# Minibinder variants along a strand of a Frankiaceae DUF3515 protein

A phenylalanine on a helix was the most distinctive residue of this site on the target, a DUF3515 domain-containing protein from Frankiaceae. Its ring formed a hydrophobic patch with two valines, close to several acidic side chains and a strand whose backbone was open to pairing. The binder was an 86-residue miniprotein. All structures and binding effects described here were computed, and none was measured.

Target sequence: MAIIGAPAPAGADRASCEALTAALPDSLGDGLDRREVEPPAPTTAAFGSDPVVLTCGASGVAATYRPDSTLSEVDQVAWFTEDVGSQVRYSTPTRTPQVVLTLPADRQAFEVLVALAPAVRAHTRSTTA

Starting binder sequence: NHLNIREFFKEVLGEEAPKFKLMIFSPKNELKLPISQLSKPVKVFVPGADLKIMEKLKKEIEKNGFDVKIFKDNGILAVEFIPRPQ

The predicted pose of the binder on its target:
Amino acid sequence: MAIIGAPAPAGADRASCEALTAALPDSLGDGLDRREVEPPAPTTAAFGSDPVVLTCGASGVAATYRPDSTLSEVDQVAWFTEDVGSQVRYSTPTRTPQVVLTLPADRQAFEVLVALAPAVRAHTRSTTA
Amino acid sequence: NHLNIREFFKEVLGEEAPKFKLMIFSPKNELKLPISQLSKPVKVFVPGADLKIMEKLKKEIEKNGFDVKIFKDNGILAVEFIPRPQ
């Protein structure tokens, strides 16, 4: 299904993002089975029918992000949250390559963030001391 | 106390700590600070915890100089805590 746009990172970031998406589980929880992405995008993964979408390698942090922004830390991965209409966007402004996750605003994110944490920790690095 | 928020909660939870994944809402610049240096309110959700565990957390957080409230949001128990003035 063609349901997402994909970043096109280069070099080491591309390799890290490809490894990250390959390490993702086949499901992020109830109703969130992994789907094929069209066109194929090895830096992007989609789950479920009202989809949860992960992209890896986005350039630049969210425009609203500030160094003192509140983050949501789950399983040692810290996410910045933005409301985007009927969706919520989670991003990792303190990690590289940056991961961006979009999900419906009426879905609880906690279990999704827990399911993603191992792959994110393994294939991105903290950009702060 | 030298522990950051996550480490402190894991210490209080003890052997039960692996059963819980915490969701910590804190300013980015305070996530890694020792709890003794926090200056802003913090919320921590503890999915799966019961009130017995949350009361234990509340008591230990209060011992470290915070005002603490236990609350429930969308079926998940949480604590909100704020440093007391010295």

In the starting model, the binder's first strand ran beside the target's strand, with backbone hydrogen bonds from binder I24, S26 and K28 to target E73, L71 and S69, respectively. Binder K21, M23 and P47 gathered around the phenylalanine, target F110. Each step was compared with the parent, meaning the best design up to that point.

## The paired strands and their flanks

Step 1 made the binder substitution L31K, and the modelled interaction got much weaker. L31, in the loop after the first strand, had rested against target L71, and the variant could not be placed reliably on the target. A charged side chain was probably a poor partner for that leucine. The starting design remained the parent.

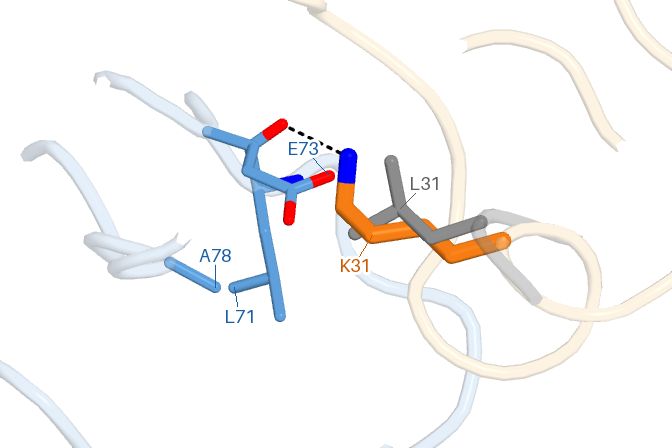
L31K near target L71, E73 and A78, with the old side chain in gray, the new one in orange and target residues in blue. Here and below, any dashes link polar atoms that lie close in one sampled model; a bond that most other predictions lack is treated as absent in the text.

Step 2, P47V in the binder's second strand, gave a predicted loss. The proline had lain against target F110, a common pairing of two rings. Valine is also nonpolar, so the difference may have been one of shape or backbone geometry, but the variant's position was too uncertain to tell.

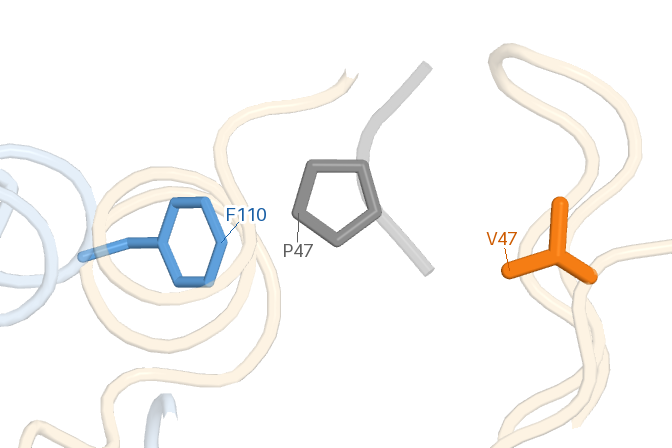
P47V beside target F110, with the variant laid onto the parent's pose.

Step 3 paired K21W with I24W in the first strand and underperformed badly in silico. Binder K21 had formed a salt bridge with target D75 while lying against F110 and V114, and binder I24 had touched target E73. No dependable complex emerged. The lost charge or the bulk of either indole could have been responsible.

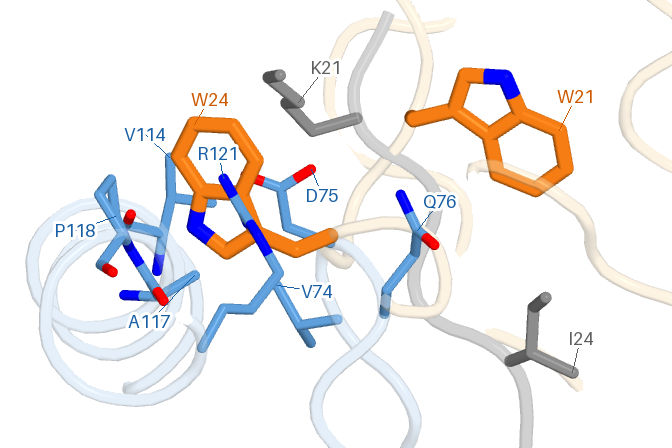
K21W and I24W laid onto the parent's pose, near target V74, D75, Q76 and V114.

With S26M, in step 4, the design was expected to be a much weaker binder. Binder S26 had held target L71 through a backbone hydrogen bond, which methionine could in principle also make. The long side chain may have fitted poorly beside the paired strands, although there was no trustworthy pose to confirm this.

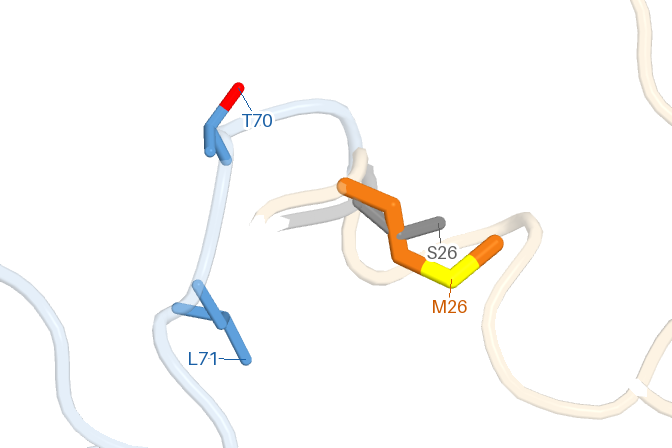
S26M beside target T70 and L71.

Step 5 placed R6K in the binder's first helix and weakened the modelled interaction. The arginine had made a salt bridge with target E73 and leaned on Q76. Lysine kept the charge, so charge alone was apparently insufficient here. The broad, flat end of arginine may have mattered, but the variant's contacts were unresolved.

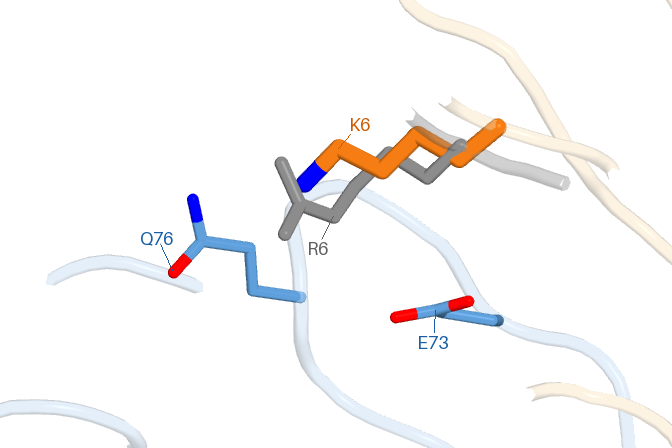
R6K near target E73 and Q76.

Step 6 combined I24R and K28M, for a large predicted loss. Both positions had made backbone bonds to the target, and binder K28 had also lain against target P67, L71 and T94. The model settled on no convincing arrangement, leaving the effects of the two substitutions unseparated.

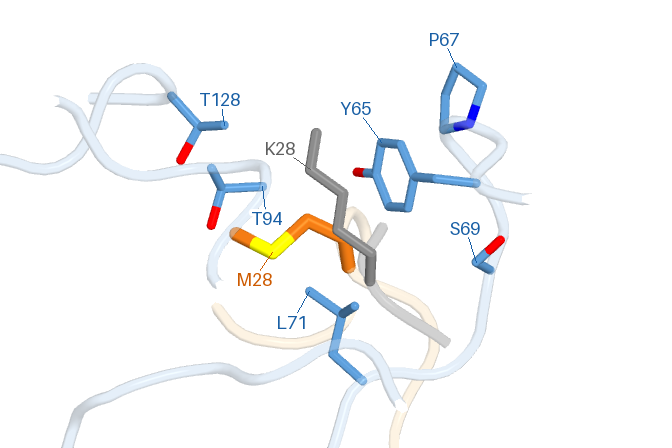
K28M among target Y65, P67, S69, L71 and T94.

K21N, L31N and K32S came together in step 7, and the variant fell far below the parent in silico. Its placement was uncertain. Asparagine could supply neither the charge that binder K21 had offered target D75 nor the nonpolar surface that binder L31 had offered target L71. Those seemed likelier causes than the change at binder K32, which had no lasting target contact.

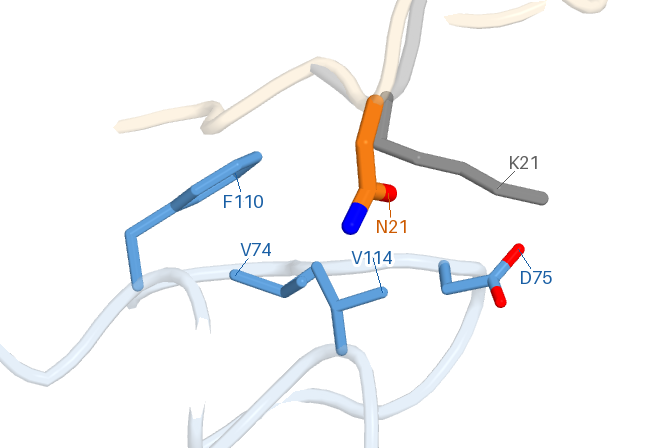
K21N laid onto the parent's pose, near target V74, D75, F110 and V114.

## Opposite target S72, E73 and D75

Step 8 made F25Q in the first strand, and the modelled interaction got much stronger. The binder's phenylalanine had sat against the small, polar target S72. Glutamine kept that contact and added a hydrogen bond to the serine. Binder M23 also came to touch S72, while binder R6 lost its salt bridge with target E73. Either the new bond or the removal of a bulky ring from a polar spot could have explained the gain. This variant became the parent.

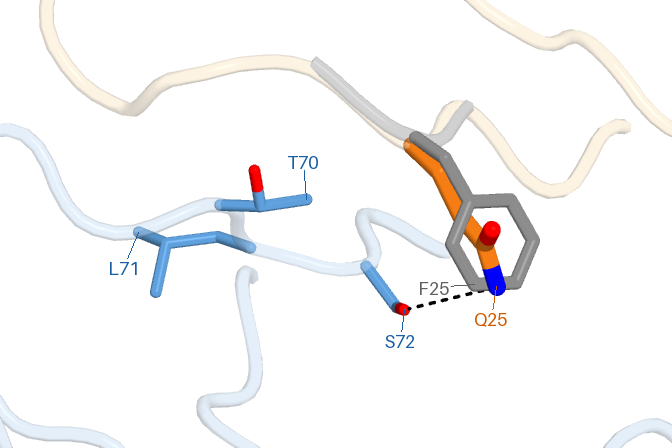
F25Q opposite target T70, L71 and S72.

Step 9, K21R, left predicted binding about level. Arginine did the same work as lysine, pairing with target D75 and lying against F110 and V114, which suggested that either long cation suited the position. Binder R6 regained its bridge to target E73 and lost touch with Q76. The parent kept K21.

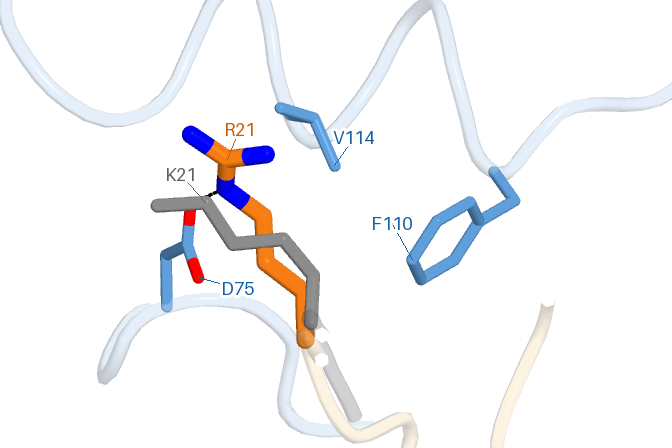
K21R beside target D75, F110 and V114.

Step 10 introduced I24R and N74A, and the design was expected to bind much more weakly. Binder R24 kept the backbone bond to target E73 and added packing and a salt bridge there, and binder R6 also bridged to E73. However, binder A74, in a loop, only grazed target Q108, where the asparagine had made a hydrogen bond involving the backbone. Binder K28 also lost its contact with target P67 and its backbone bond to S69. These losses may have outweighed the new ion pairs, though neither substitution could be blamed alone.

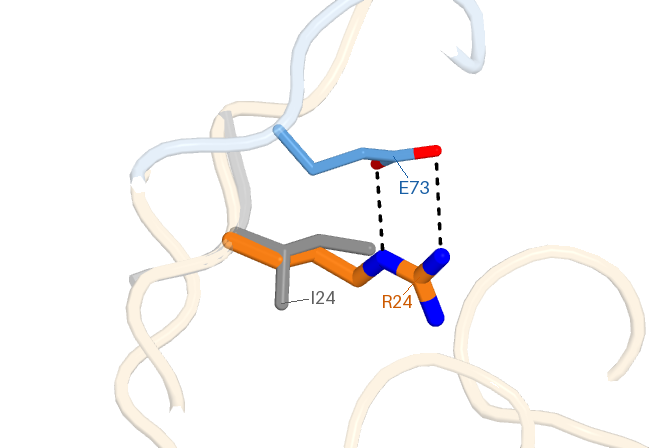
I24R beside target E73.

## The target helix and the adjoining strand

Step 11 joined S26I with P47K and outperformed the parent in silico. Binder I26 simply kept the backbone bond to target L71. Binder K47 still lay against target F110 and now formed a salt bridge with E111, as suits a side chain with a nonpolar stem and a charged tip. Binder F45 also met F110, and binder N29 gained a backbone bond to target P67 and a contact with D68. Packing was lost between binder K21 and target D75, and between binder L31 and target L71. The new bridge was a plausible contributor, but it was not tested alone. Both substitutions were carried forward.

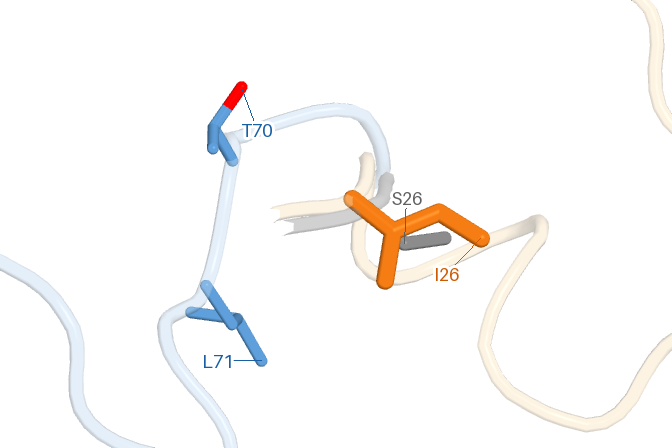
S26I beside target T70 and L71.

Q25V, in step 12, made little difference to the modelled interaction. Valine only brushed target T70, L71 and S72, giving up the hydrogen bond to the serine, and binder N29 lost its backbone bond to target P67. The glutamine's hydrogen bond therefore looked dispensable, and the gain in step 8 had perhaps come mainly from removing the aromatic ring. Q25 stayed in the parent.

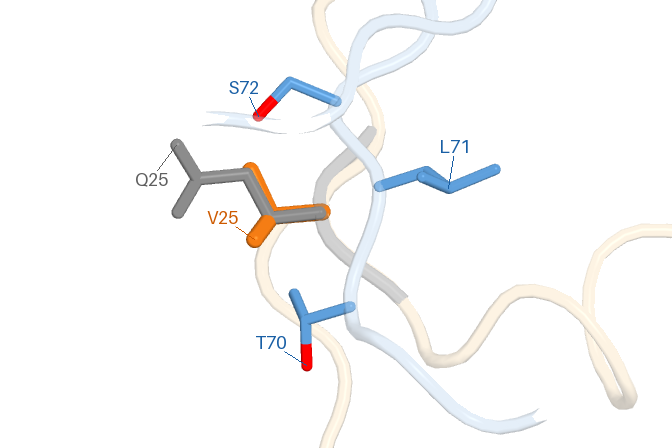
Q25V opposite target T70, L71 and S72.

Step 13 brought in K21R, I24A and F45M, with a predicted loss. Each new residue preserved its predecessor's contacts: binder R21 with target D75, F110 and V114, binder A24 with the backbone of target E73, and binder M45 with target F110. Only the hydrogen bond from binder Q25 to target S72 disappeared. Since step 12 had tolerated that loss, the contacts did not explain the result.

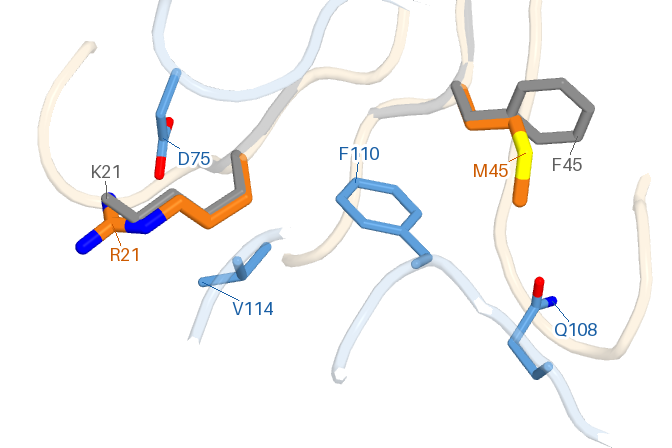
K21R and F45M near target D75, Q108, F110 and V114.

After R6L, K21Y and I26M in step 14, the modelled interaction was weaker. Binder L6 no longer reached target Q76. Binder Y21 covered target F110 and V114 but, being uncharged, made no salt bridge with D75, and binder M26 kept the backbone bond to target L71. The missing bridge, the lost helix contact or the methionine, already unfavorable in step 4, could each have contributed.

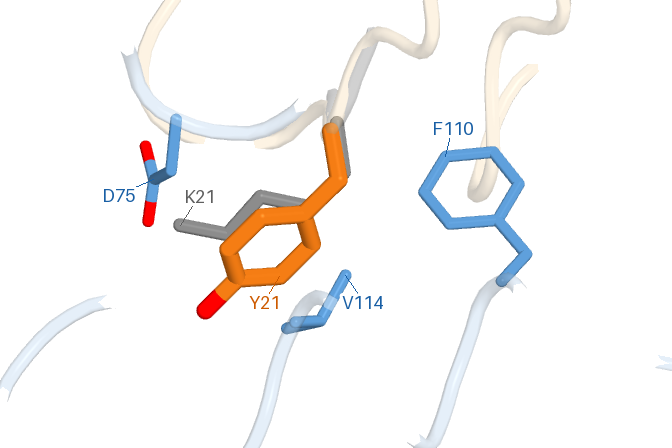
K21Y beside target D75, F110 and V114.

Step 15 tried R6Y, Q25I and F45N, which together roughly matched the parent in silico. Binder Y6 still touched target Q76, and binder N45 still touched target F110. Binder I25 sat against target S72 without a hydrogen bond, and binder N29 lost its backbone bond to target P67. These positions appeared to allow some variety, although opposing effects might have cancelled. None of the three was retained.

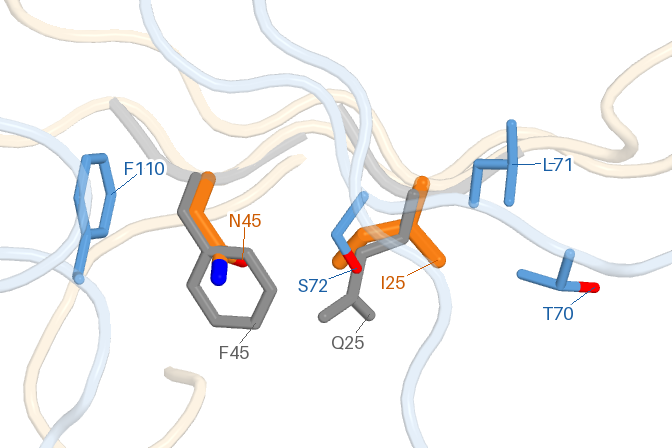
Q25I and F45N near target T70, L71, S72 and F110.

## The target loop from Y65 to S69

Step 16 combined I26A, K28A and K32H, giving a predicted gain. Binder A26 and A28 kept their backbone bonds to target L71 and S69. Where the lysine had lain against target P67, L71 and T94, A28 nestled against Y65 and L71. Its neighbors gained contacts too, binder P27 with target D68 and binder N29 with target P67. At target E73, binder R6 recovered its salt bridge and binder L31 lost a contact. Binder H32, like the lysine before it, had no consistent partner on the target. Smaller side chains may have let this stretch settle closer to the target loop, though no single substitution was isolated. All three passed into the new parent.

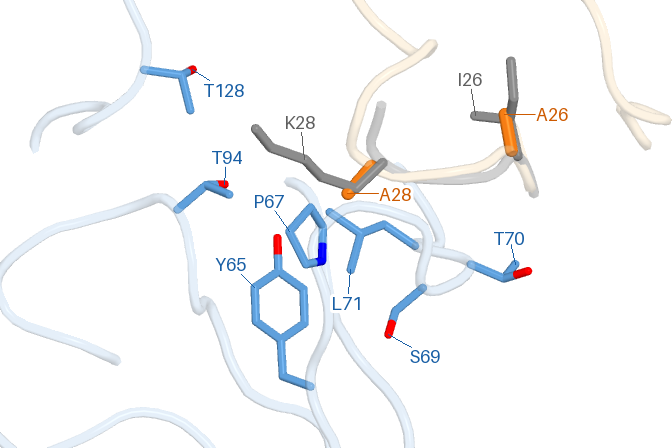
K28A and I26A near target Y65, P67, S69, T70, L71 and T94.

With A28G, F45I and I76S in step 17, expected binding was essentially unchanged. Binder G28 held the backbone bond to target S69 but had no methyl group to set against Y65 and L71. In the binder's fourth strand, S76 gave up the isoleucine's contact with target F110, while binder I45 engaged that ring more fully than F45 had in this parent. Binder L31 also touched target E73 again. Gains and losses may have balanced, and the parent was kept.

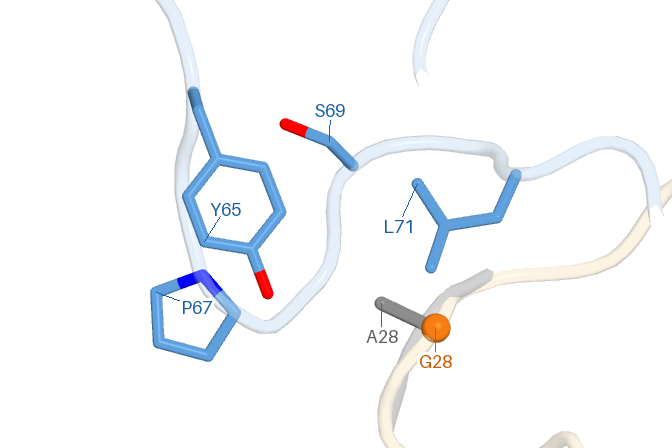
A28G near target Y65, P67, S69 and L71.

Step 18, A26M with A28Y, underperformed in silico. Both backbone bonds survived, and binder Y28 spread across target L71, A78, T94 and T128, forming a hydrogen bond with the last. Meanwhile, binder R6, P27 and L31 lost their packing against target Q76, D68 and L71, respectively. The larger side chains may have shifted the binder at the expense of contacts elsewhere. Because methionine at position 26 had been unfavorable alone, the tyrosine's own effect remained unclear.

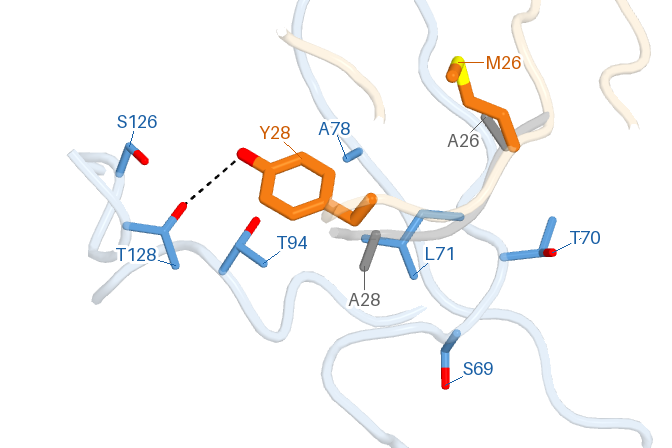
A28Y and A26M among target S69, T70, L71, A78, T94 and T128.

Step 19 made F20Y, N29Y and N64E, with no appreciable predicted change. Binder Y29 kept the backbone bond to target P67 and the contact with D68, though it no longer lay against the proline. Binder positions 20, in a loop, and 64, in the second helix, had no stable target contact before or after. Binder I24 and L31 picked up contacts with target E73 without evident benefit, and the variant was not carried forward.

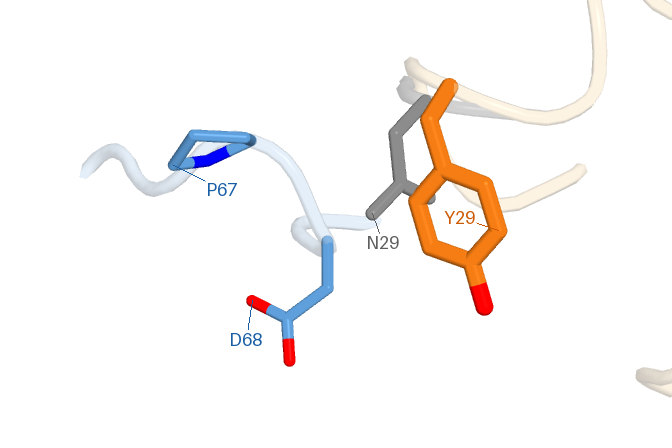
N29Y beside target P67 and D68.

## The whole interface

The best design overall came from step 16 and was expected to be a much stronger binder than the starting design. It differed from the start by F25Q, S26A, K28A, K32H and P47K, and its interface was predicted with confidence.

Final binder sequence: NHLNIREFFKEVLGEEAPKFKLMIQAPANELHLPISQLSKPVKVFVKGADLKIMEKLKKEIEKNGFDVKIFKDNGILAVEFIPRPQ

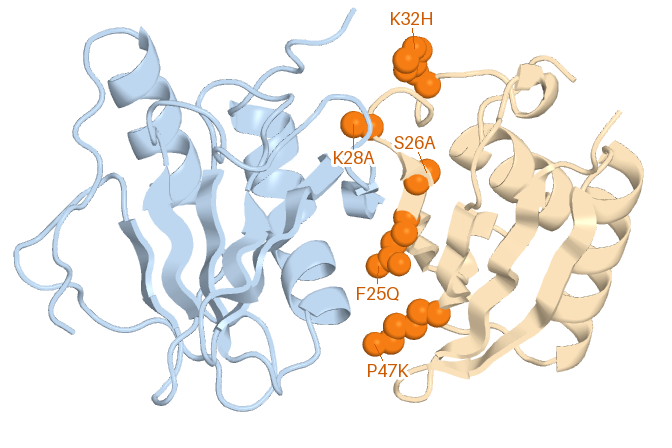
The whole final complex, with the target in pale blue, the binder in pale orange and side chains that differ from the start as orange spheres.

The predictions favored a binder that paired its backbone with the target's strand and the preceding loop, joining binder positions 24, 26, 28 and 29 to target E73, L71, S69 and P67. Side chains of modest size generally suited this stretch. At binder position 25, glutamine did far better than phenylalanine, and valine or isoleucine appeared to serve about as well. The best design had isoleucine at 24, alanines at 26 and 28, and a leucine at 31 against target L71.

Around target F110, the predictions favored nonpolar packing bordered by long, positively charged side chains. Binder M23 and I76 lay against the ring, as did K21 and K47, whose tips reached target D75 and E111. Arginine was an equal alternative at binder position 21, and it was preferred to lysine at position 6, near target E73 and Q76.

The clearest choices to avoid in the binder, on the computed evidence of single substitutions, were phenylalanine at 25, methionine at 26 and lysine at 31, followed by valine at 47 and lysine at 6. Every variant that replaced I24 or removed the charge at 21 also gave a predicted loss, although those changes always came with others. Extra salt bridges or aromatic contacts brought no predicted benefit in the variants that also loosened the binder's hold on the target loop.